Mutating an antibody Fv against a Vibrio DUF2635 protein

The target is a DUF2635 domain-containing protein from Vibrio, or possibly one domain of it: MNKAKTANAPKTELILAPNKGLLVRHPDGKPLSKEGEKVKRTAYWVRRLKDKSVIELEKLPEKKAVEAKTPTEDAKA

The starting heavy and light chains, each numbered sequentially from its first residue, are: VH: EVQLVQSGAEVKKPGESLKISCKGSGYIFTDENMHWVRQAPGQRLEWMGSIDTDTGKPAYNQKFKDRFVFSLDTSVSTAYLQISSLKAEDTAVYYCARDMNPGLDYWGQGTTVTVSS VL: DIQMTQSPSSVSASVGDRVTITCSASQGVGSNVNWYQQKPGKAPKLLIYHASYLRSGVPSRFSGSGSGTDFTLTISSLQPEDFATYYCQYDYLNDSTFGGGTKLEIK

Predicted structure:
């Protein structure tokens, strides 16, 4: 019967970070943020998800400090 | 809103074949790979493999390369698992699951397959 | 082939306890480990992805940690609805392996 009725547009944005230890770049060559950043849902990024070069996050990680200075955090743990 | 709905339970005899369907809705089917996972009664989860829903290219766990075939019909957002030459040891629940990288974030309800003489 | 060794295979615990489940990979896997909860008769449910990210809607008493070969799922204060079987999973590229599972029982 029918849950086949799709009422929603596909989401237009993704929150992506490089898989640990990889350098991943935007199509224009700039590095993808290790902490994650919002990008457009494009064929380029969907392919990077499928090949596991990037991970998708449900939300951007919370910043470490309410008033902290720039803590150095690698994309670990 | 994302759903994976699998075909119903199957009772089969050794040597027969079956084909399980898994219909996805609520997302762009070709954007997310599909995985197949089985679980024999009382046993661990067992990864069978995956299929790239855009290209149709499967990747099989070596254990499942022989009698198991993954396929798609993207026009109806459906993945299929075909099992030929069924054996009693194929008795299990078979799940499809969507890969949102990382993680299998949505699972079908499972298809119980019973193979008995 | 990557093997995932999960321990303990079962644990009895009381509501309110802190429970720790571990998973060891046969070789380094980075942070490519996910954790699932499965209740009887139900499909598994994703809890933790990429070693330490909590899936939206999963209670904050669940946490994951580790990288390389050793990974941990922790439930900080066990609730009645947490009695289930828990699985780790290595997942990278075109390869995946589940751990043997840890059955968490009420006692």
């Amino acid at each position: 019967m029918n849950k086949a009725k799709t009422a929603n547009a596909p989401k237009t944005e993704l929150i992506l970070a490089p898989n640990k230890g990889l350098l991943v770049r935007h199509p224009d060559g700039k590095p993808l943020s290790k902490e994650g950043e919002k990008v457009k849902r494009t064929a380029y990024w969907v392919r990077r998800l499928k090949d596991k070069s990037v991970i998708e996050l449900e939300k951007l990680p919370e910043k470490k400090a309410v008033e902290a200075k720039t803590p150095t955090e690698d994309a670990k743990a | 809103e994302v759903q994976l709905v699998q075909s119903g339970a199957e009772v089969k005899k050794p040597g027969e074949s079956l084909k399980i369907s898994c219909k996805g809705s609520g997302y762009i089917f070709t954007d997310e790979n599909m995985h197949w996972v089985r679980q024999a009664p009382g046993q661990r989860l067992e990864w069978m493999g995956s299929i790239d829903t855009d290209t149709g290219k499967p990747a099989y766990n070596q254990k499942f390369k022989d009698r198991f075939v993954f396929s798609l019909d993207t026009s109806v957002s459906t993945a299929y698992l075909q099992i030929s030459s069924l054996k009693a040891e194929d008795t299990a629940v078979y799940y499809c699951a969507r890969d949102m990288n990382p993680g299998l974030d949505y699972w079908g309800q499972g298809t119980t397959v019973t193979v008995s003489s | 082939d990557i093997q995932m060794t999960q321990s303990p295979s079962s644990v009895s615990a009381s509501v309110g306890d802190r429970v720790t489940i571990t998973c060891s990979a046969s070789q380094g896997v980075g942070s490519n480990v996910n954790w699932y909860q499965q209740k009887p008769g139900k499909a598994p449910k994703l809890l933790i992805y990429h070693a330490s990210y909590l899936r939206s809607g999963v209670p904050s008493r669940f946490s994951g940690s580790g990288s390389g070969t050793d990974f941990t799922l922790t439930i900080s204060s066990l609730q009645p609805e947490d009695f289930a079987t828990y699985y780790c999973q290595y997942d990278y590229l075109n390869d995946s392996t589940f751990g043997g599972g840890t059955k968490l029982e009420i006692k």

All structures and binding changes described here are computed predictions, and none has been measured.

The first mutant carries light S52Y, in CDR-L2, where Ser52 makes no steady contact with the target. It ranks about the same as the starting design, which remains the running best. The tyrosine finds no lasting partner either, so the added ring seems to offer the interface nothing.

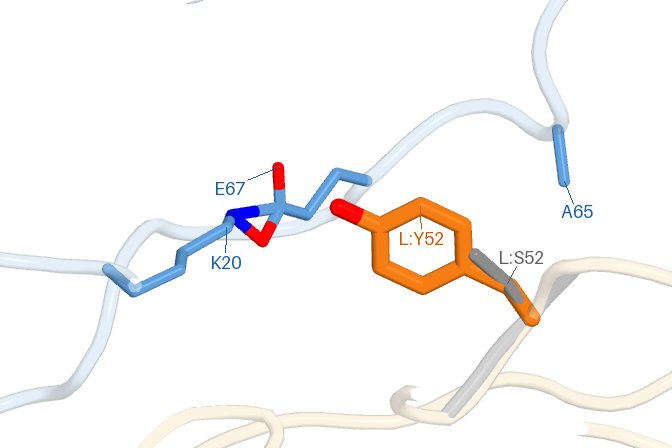
Light S52Y near target Lys20, Ala65 and Glu67, with the old side chain in gray (overlaid on the new pose), the new one in orange and target residues in blue. Throughout, dashed lines are the polar contacts of just the one model drawn; only those that persist from model to model count as bonds in the text.

Heavy P102I replaces a CDR-H3 proline that rests against target Ile55. Predicted affinity is lower, and the mutant cannot be placed reliably on the target. Isoleucine is also hydrophobic, but it is branched and lacks proline's backbone restraint, so it may fit poorly or loosen the loop.

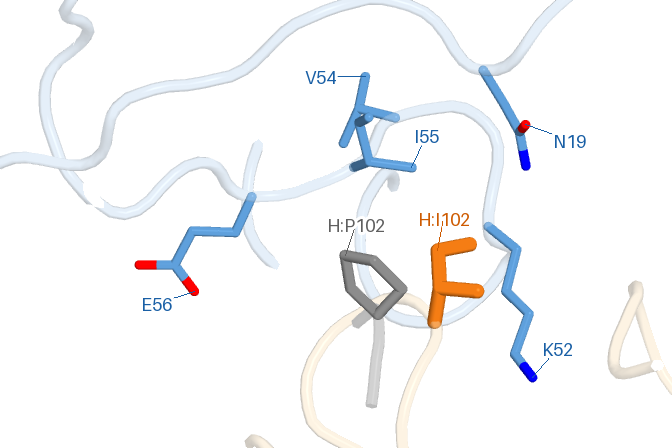
Heavy P102I with target Asn19, Lys52, Val54, Ile55 and Glu56.

Also in CDR-H3, heavy D99F changes an aspartate that forms a salt bridge with target Lys52. This mutant ranks worse, and its binding position is uncertain. A plausible cause is that the lysine loses a countercharge and meets a bulky, nonpolar ring instead.

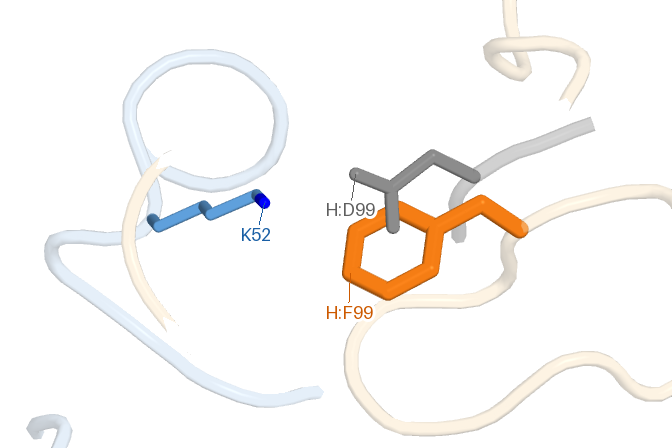
Heavy D99F with target Lys52.

The next mutant combines light R55Y and L93M. Arg55 in CDR-L2 grazes target Glu58, while Leu93 in CDR-L3 lightly touches target Asp51 and Lys52. The pair is expected to make a weaker binder. No dependable complex emerges, and either mutation could be responsible.

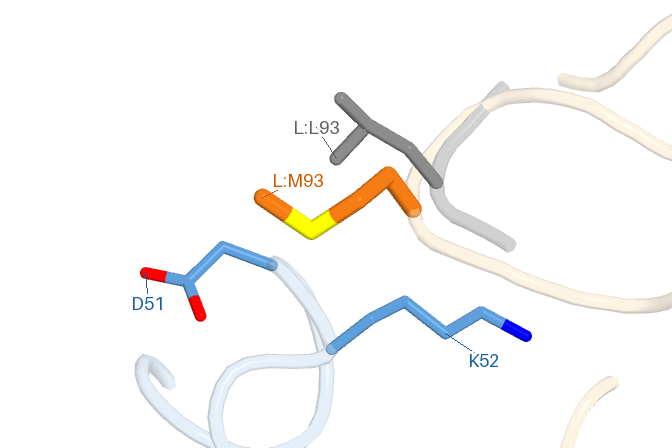
Light L93M with target Asp51 and Lys52.

Heavy N33S comes together with light D91P. Asn33 in CDR-H1 lies against target Lys50 and hydrogen-bonds to it, and Asp91 in CDR-L3 forms a salt bridge with target Lys52. The mutant is predicted to bind more weakly, with no clear docking arrangement. Losing the salt bridge or forcing a proline into the loop could explain this, although the serine's share cannot be separated out.

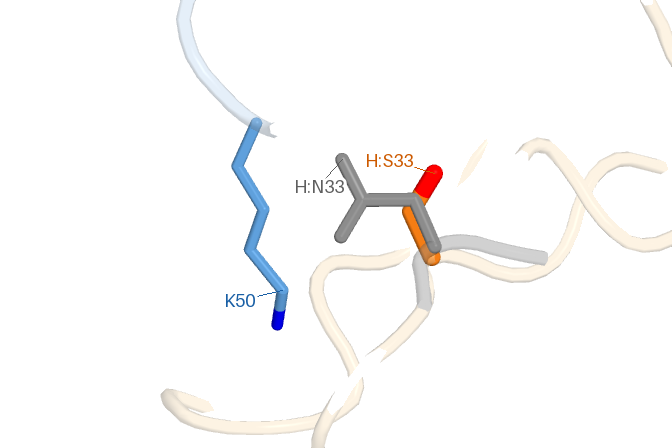
Heavy N33S with target Lys50, the mutant overlaid on the earlier design's pose.

Light Y49W alters a framework tyrosine that sits against target Leu57 and hydrogen-bonds to the backbone of target Glu58. It ranks worse, and the modelled placement becomes unreliable. Tryptophan keeps the aromatic character, but it is larger and has no hydroxyl, so it probably cannot reproduce both interactions.

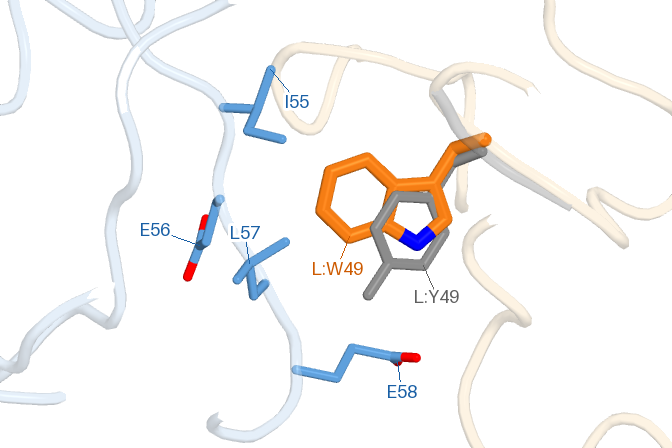
Light Y49W with target Ile55, Glu56, Leu57 and Glu58, the mutant overlaid on the earlier design's pose.

In CDR-H2, heavy D52W replaces the aspartate that pairs with target Lys50. Predicted affinity is lower, and how this mutant would dock is unclear. As with D99F, trading a lysine's acidic partner for a large ring seems a poor exchange.

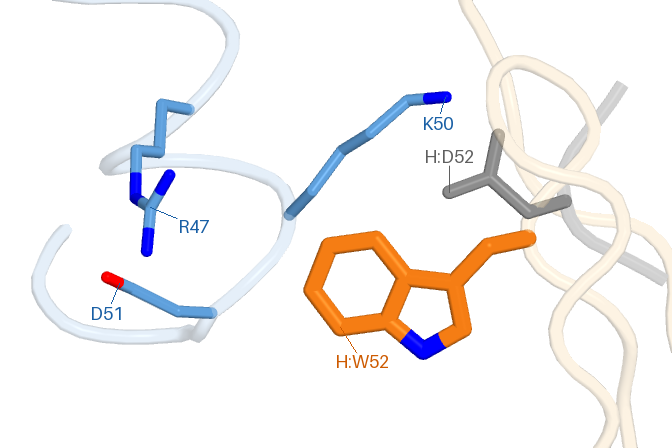
Heavy D52W with target Arg47, Lys50 and Asp51.

Light S56D changes a CDR-L2 serine whose backbone hydrogen-bonds to target Glu58. The mutant is predicted to bind more weakly and has no well-defined placement. Aspartate could in principle make the same backbone bond, so repulsion from the glutamate is the likelier problem.

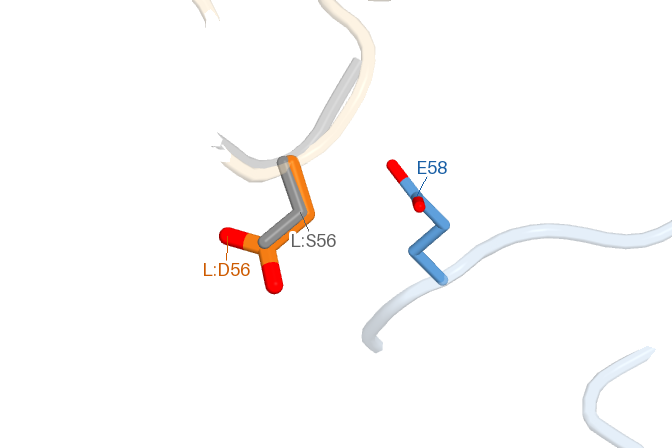
Light S56D with target Glu58, the mutant overlaid on the earlier design's pose.

Light Y92W swaps the CDR-L3 ring that lies against target Lys52. The ranking is essentially unchanged, so the starting design is still the running best. Tryptophan keeps the lysine contact and also reaches target Asn19. Either ring apparently serves here, and an extra contact need not improve the prediction.

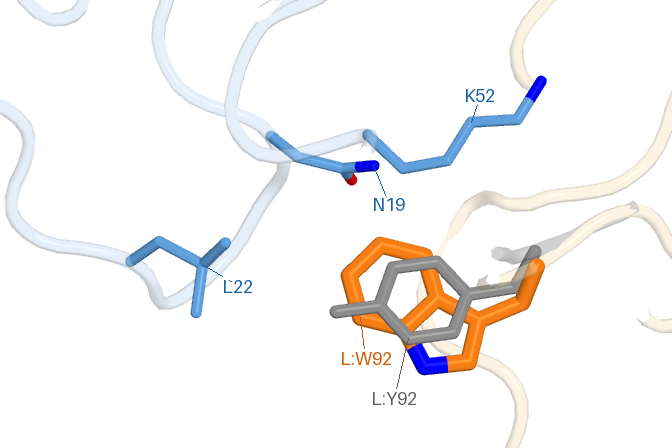
Light Y92W with target Asn19, Leu22 and Lys52.

Heavy N33D puts a charge on the CDR-H1 residue that touches and hydrogen-bonds to target Lys50, while hardly changing its shape. This mutant ranks far better and becomes the running best. Yet Asp33 has no steady target contact, and the whole pose shifts. The heavy Tyr27 backbone now hydrogen-bonds to target Asn8, heavy Glu32 forms a salt bridge with target Lys11, and heavy Met100 meets target Glu58. Heavy Thr30 loses its backbone bond to target Lys50, and heavy Asn101 lets go of target Lys52 and Val54. Added negative charge may suit this lysine-rich surface, but the gain seems to come through the rearranged interface.

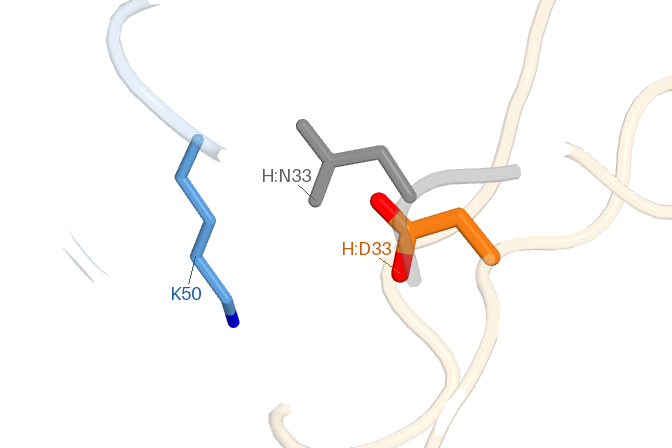
Heavy N33D with target Lys50.

On this new background, heavy G26Q and D31E both alter CDR-H1. Gly26 brushes target Asn8, and Asp31 lies against target Arg41 in a salt bridge. Predicted affinity is higher, so both mutations pass into the running best. Gln26 only skims target Ala7 and Asn8. Glu31 gives up the salt bridge but still touches Arg41, and it now lies along target Lys11 and hydrogen-bonds to its backbone. Glutamate's longer reach may be what helps, though neither mutation is tested alone.

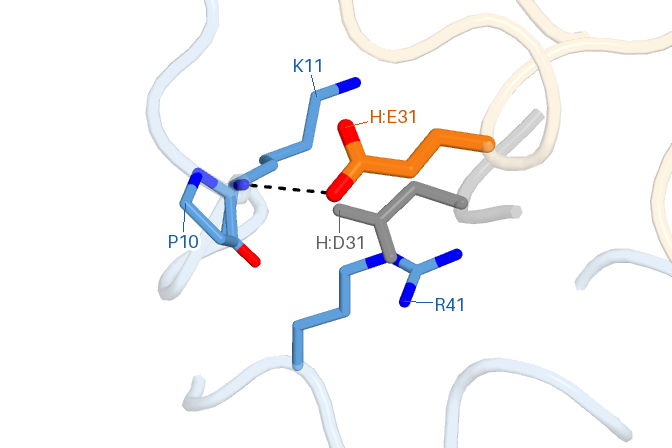
Heavy D31E with target Pro10, Lys11 and Arg41.

Light S31G is paired with light L93I. In the running best, Ser31 in CDR-L1 contacts target Lys20, and Leu93 rests on target Asp51 and Lys52. The mutant is expected to be a stronger binder and becomes the running best, with both mutations kept. Ile93 holds the same partners as the leucine. Gly31 hardly reaches Lys20, which now settles against light framework Ser67. Glycine may make room for the lysine, or isoleucine may fit more snugly, but the contacts do not decide between these explanations.

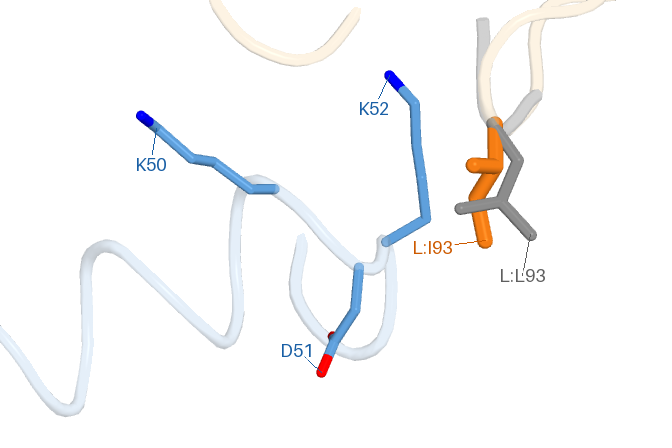
Light L93I with target Lys50, Asp51 and Lys52.

Heavy N101S and P102A shrink neighboring CDR-H3 residues. Asn101 touches target Leu49 and makes a backbone-to-backbone hydrogen bond with target Glu56, while Pro102 sits on target Ile55. The mutant ranks far worse. Ala102 still touches Ile55, but Ser101 loses both of the asparagine's contacts and bonds through its backbone to target Lys52 instead. This suggests a change in loop shape, which either mutation could cause. A role for proline's rigidity would also fit the P102I result.

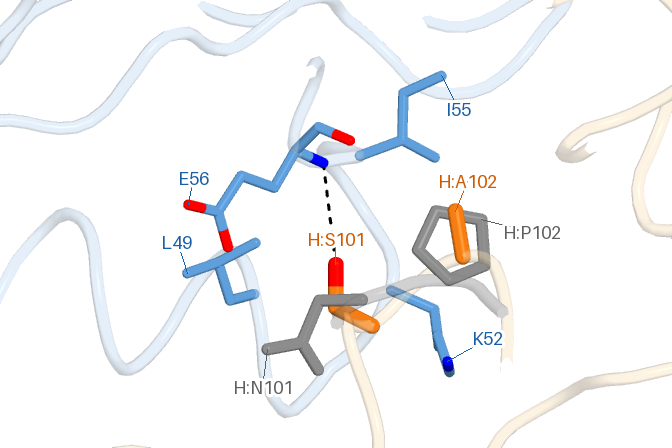
Heavy N101S and P102A with target Leu49, Lys52, Ile55 and Glu56.

Light Y49W is now combined with light H50N. Tyr49 lies against target Leu57 and Glu58 and bonds to the Glu58 backbone. His50 in CDR-L2 touches target Asn19 and Ile55 and hydrogen-bonds to the backbone of target Lys20. Predicted affinity is far lower, and no trustworthy arrangement is found. Y49W already ranked worse alone, and removing the histidine ring may add to the cost, but the changed background prevents a direct comparison.

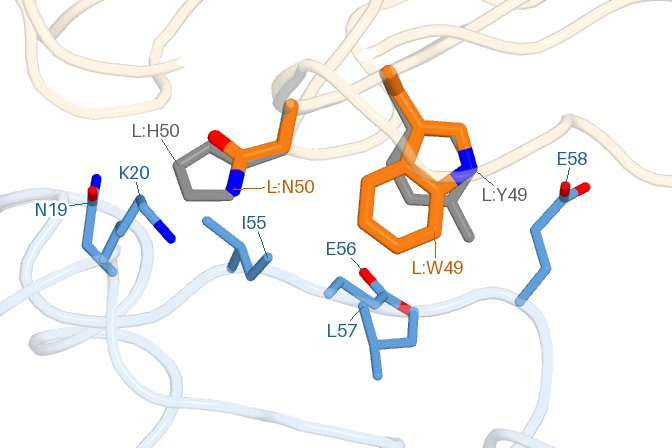
Light Y49W and H50N with target Asn19, Lys20 and Ile55 through Glu58, the mutant overlaid on the earlier design's pose.

Light R55E reverses the charge of the arginine that makes only glancing contact with target Glu58. The mutant is predicted to bind far more weakly, and its position on the target is unresolved. Like S56D, it puts an acid near Glu58. The earlier mutant containing R55Y also removed this positive charge, so the arginine may matter through electrostatics or loop support despite its slight contact.

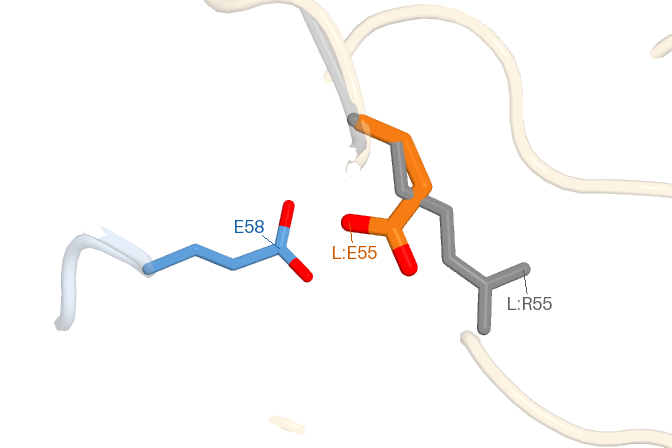
Light R55E with target Glu58, the mutant overlaid on the earlier design's pose.

The best design overall carries heavy G26Q, D31E and N33D with light S31G and L93I. It ranks far better than the start and has a confidently predicted interface. Its sequences are: VH: EVQLVQSGAEVKKPGESLKISCKGSQYIFTEEDMHWVRQAPGQRLEWMGSIDTDTGKPAYNQKFKDRFVFSLDTSVSTAYLQISSLKAEDTAVYYCARDMNPGLDYWGQGTTVTVSS VL: DIQMTQSPSSVSASVGDRVTITCSASQGVGGNVNWYQQKPGKAPKLLIYHASYLRSGVPSRFSGSGSGTDFTLTISSLQPEDFATYYCQYDYINDSTFGGGTKLEIK

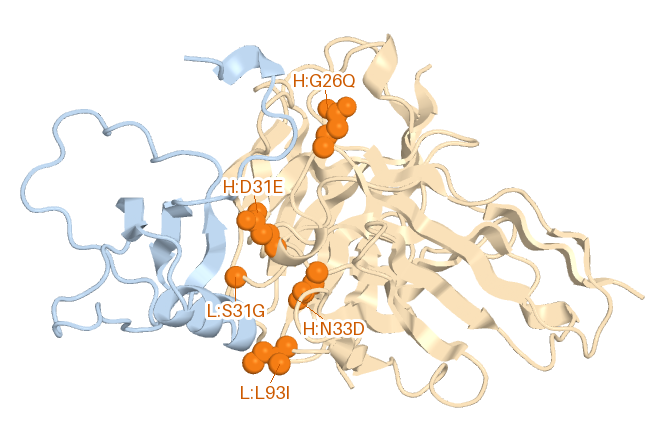
The final complex, with the target in pale blue, the binder in pale orange and side chains that differ from the start as orange spheres.

The predictions favor acidic side chains facing the target's lysines: heavy Glu32 at Lys11, heavy Asp52 at Lys50 and light Asp91 at Lys52. They also favor aspartate at heavy 33 and 99, although neither holds a steady contact in the final complex. Heavy Glu31 fits along target Pro10, Lys11 and Arg41. Light 92 accepts tyrosine or tryptophan against target Lys52, and light Gly31 with Ile93 is favored as a pair.

The target strand from Ile55 to Leu57, with Glu58 beyond it, calls for close-fitting rings and backbone hydrogen bonds. Heavy Asn101 and Pro102 supply these, along with light Tyr49, His50, Tyr53 and Ser56. The predictions argue against replacing lysine-pairing aspartates with aromatics, enlarging light Tyr49, disturbing heavy Asn101 and Pro102, or placing acids at light 55 or 56, near target Glu58.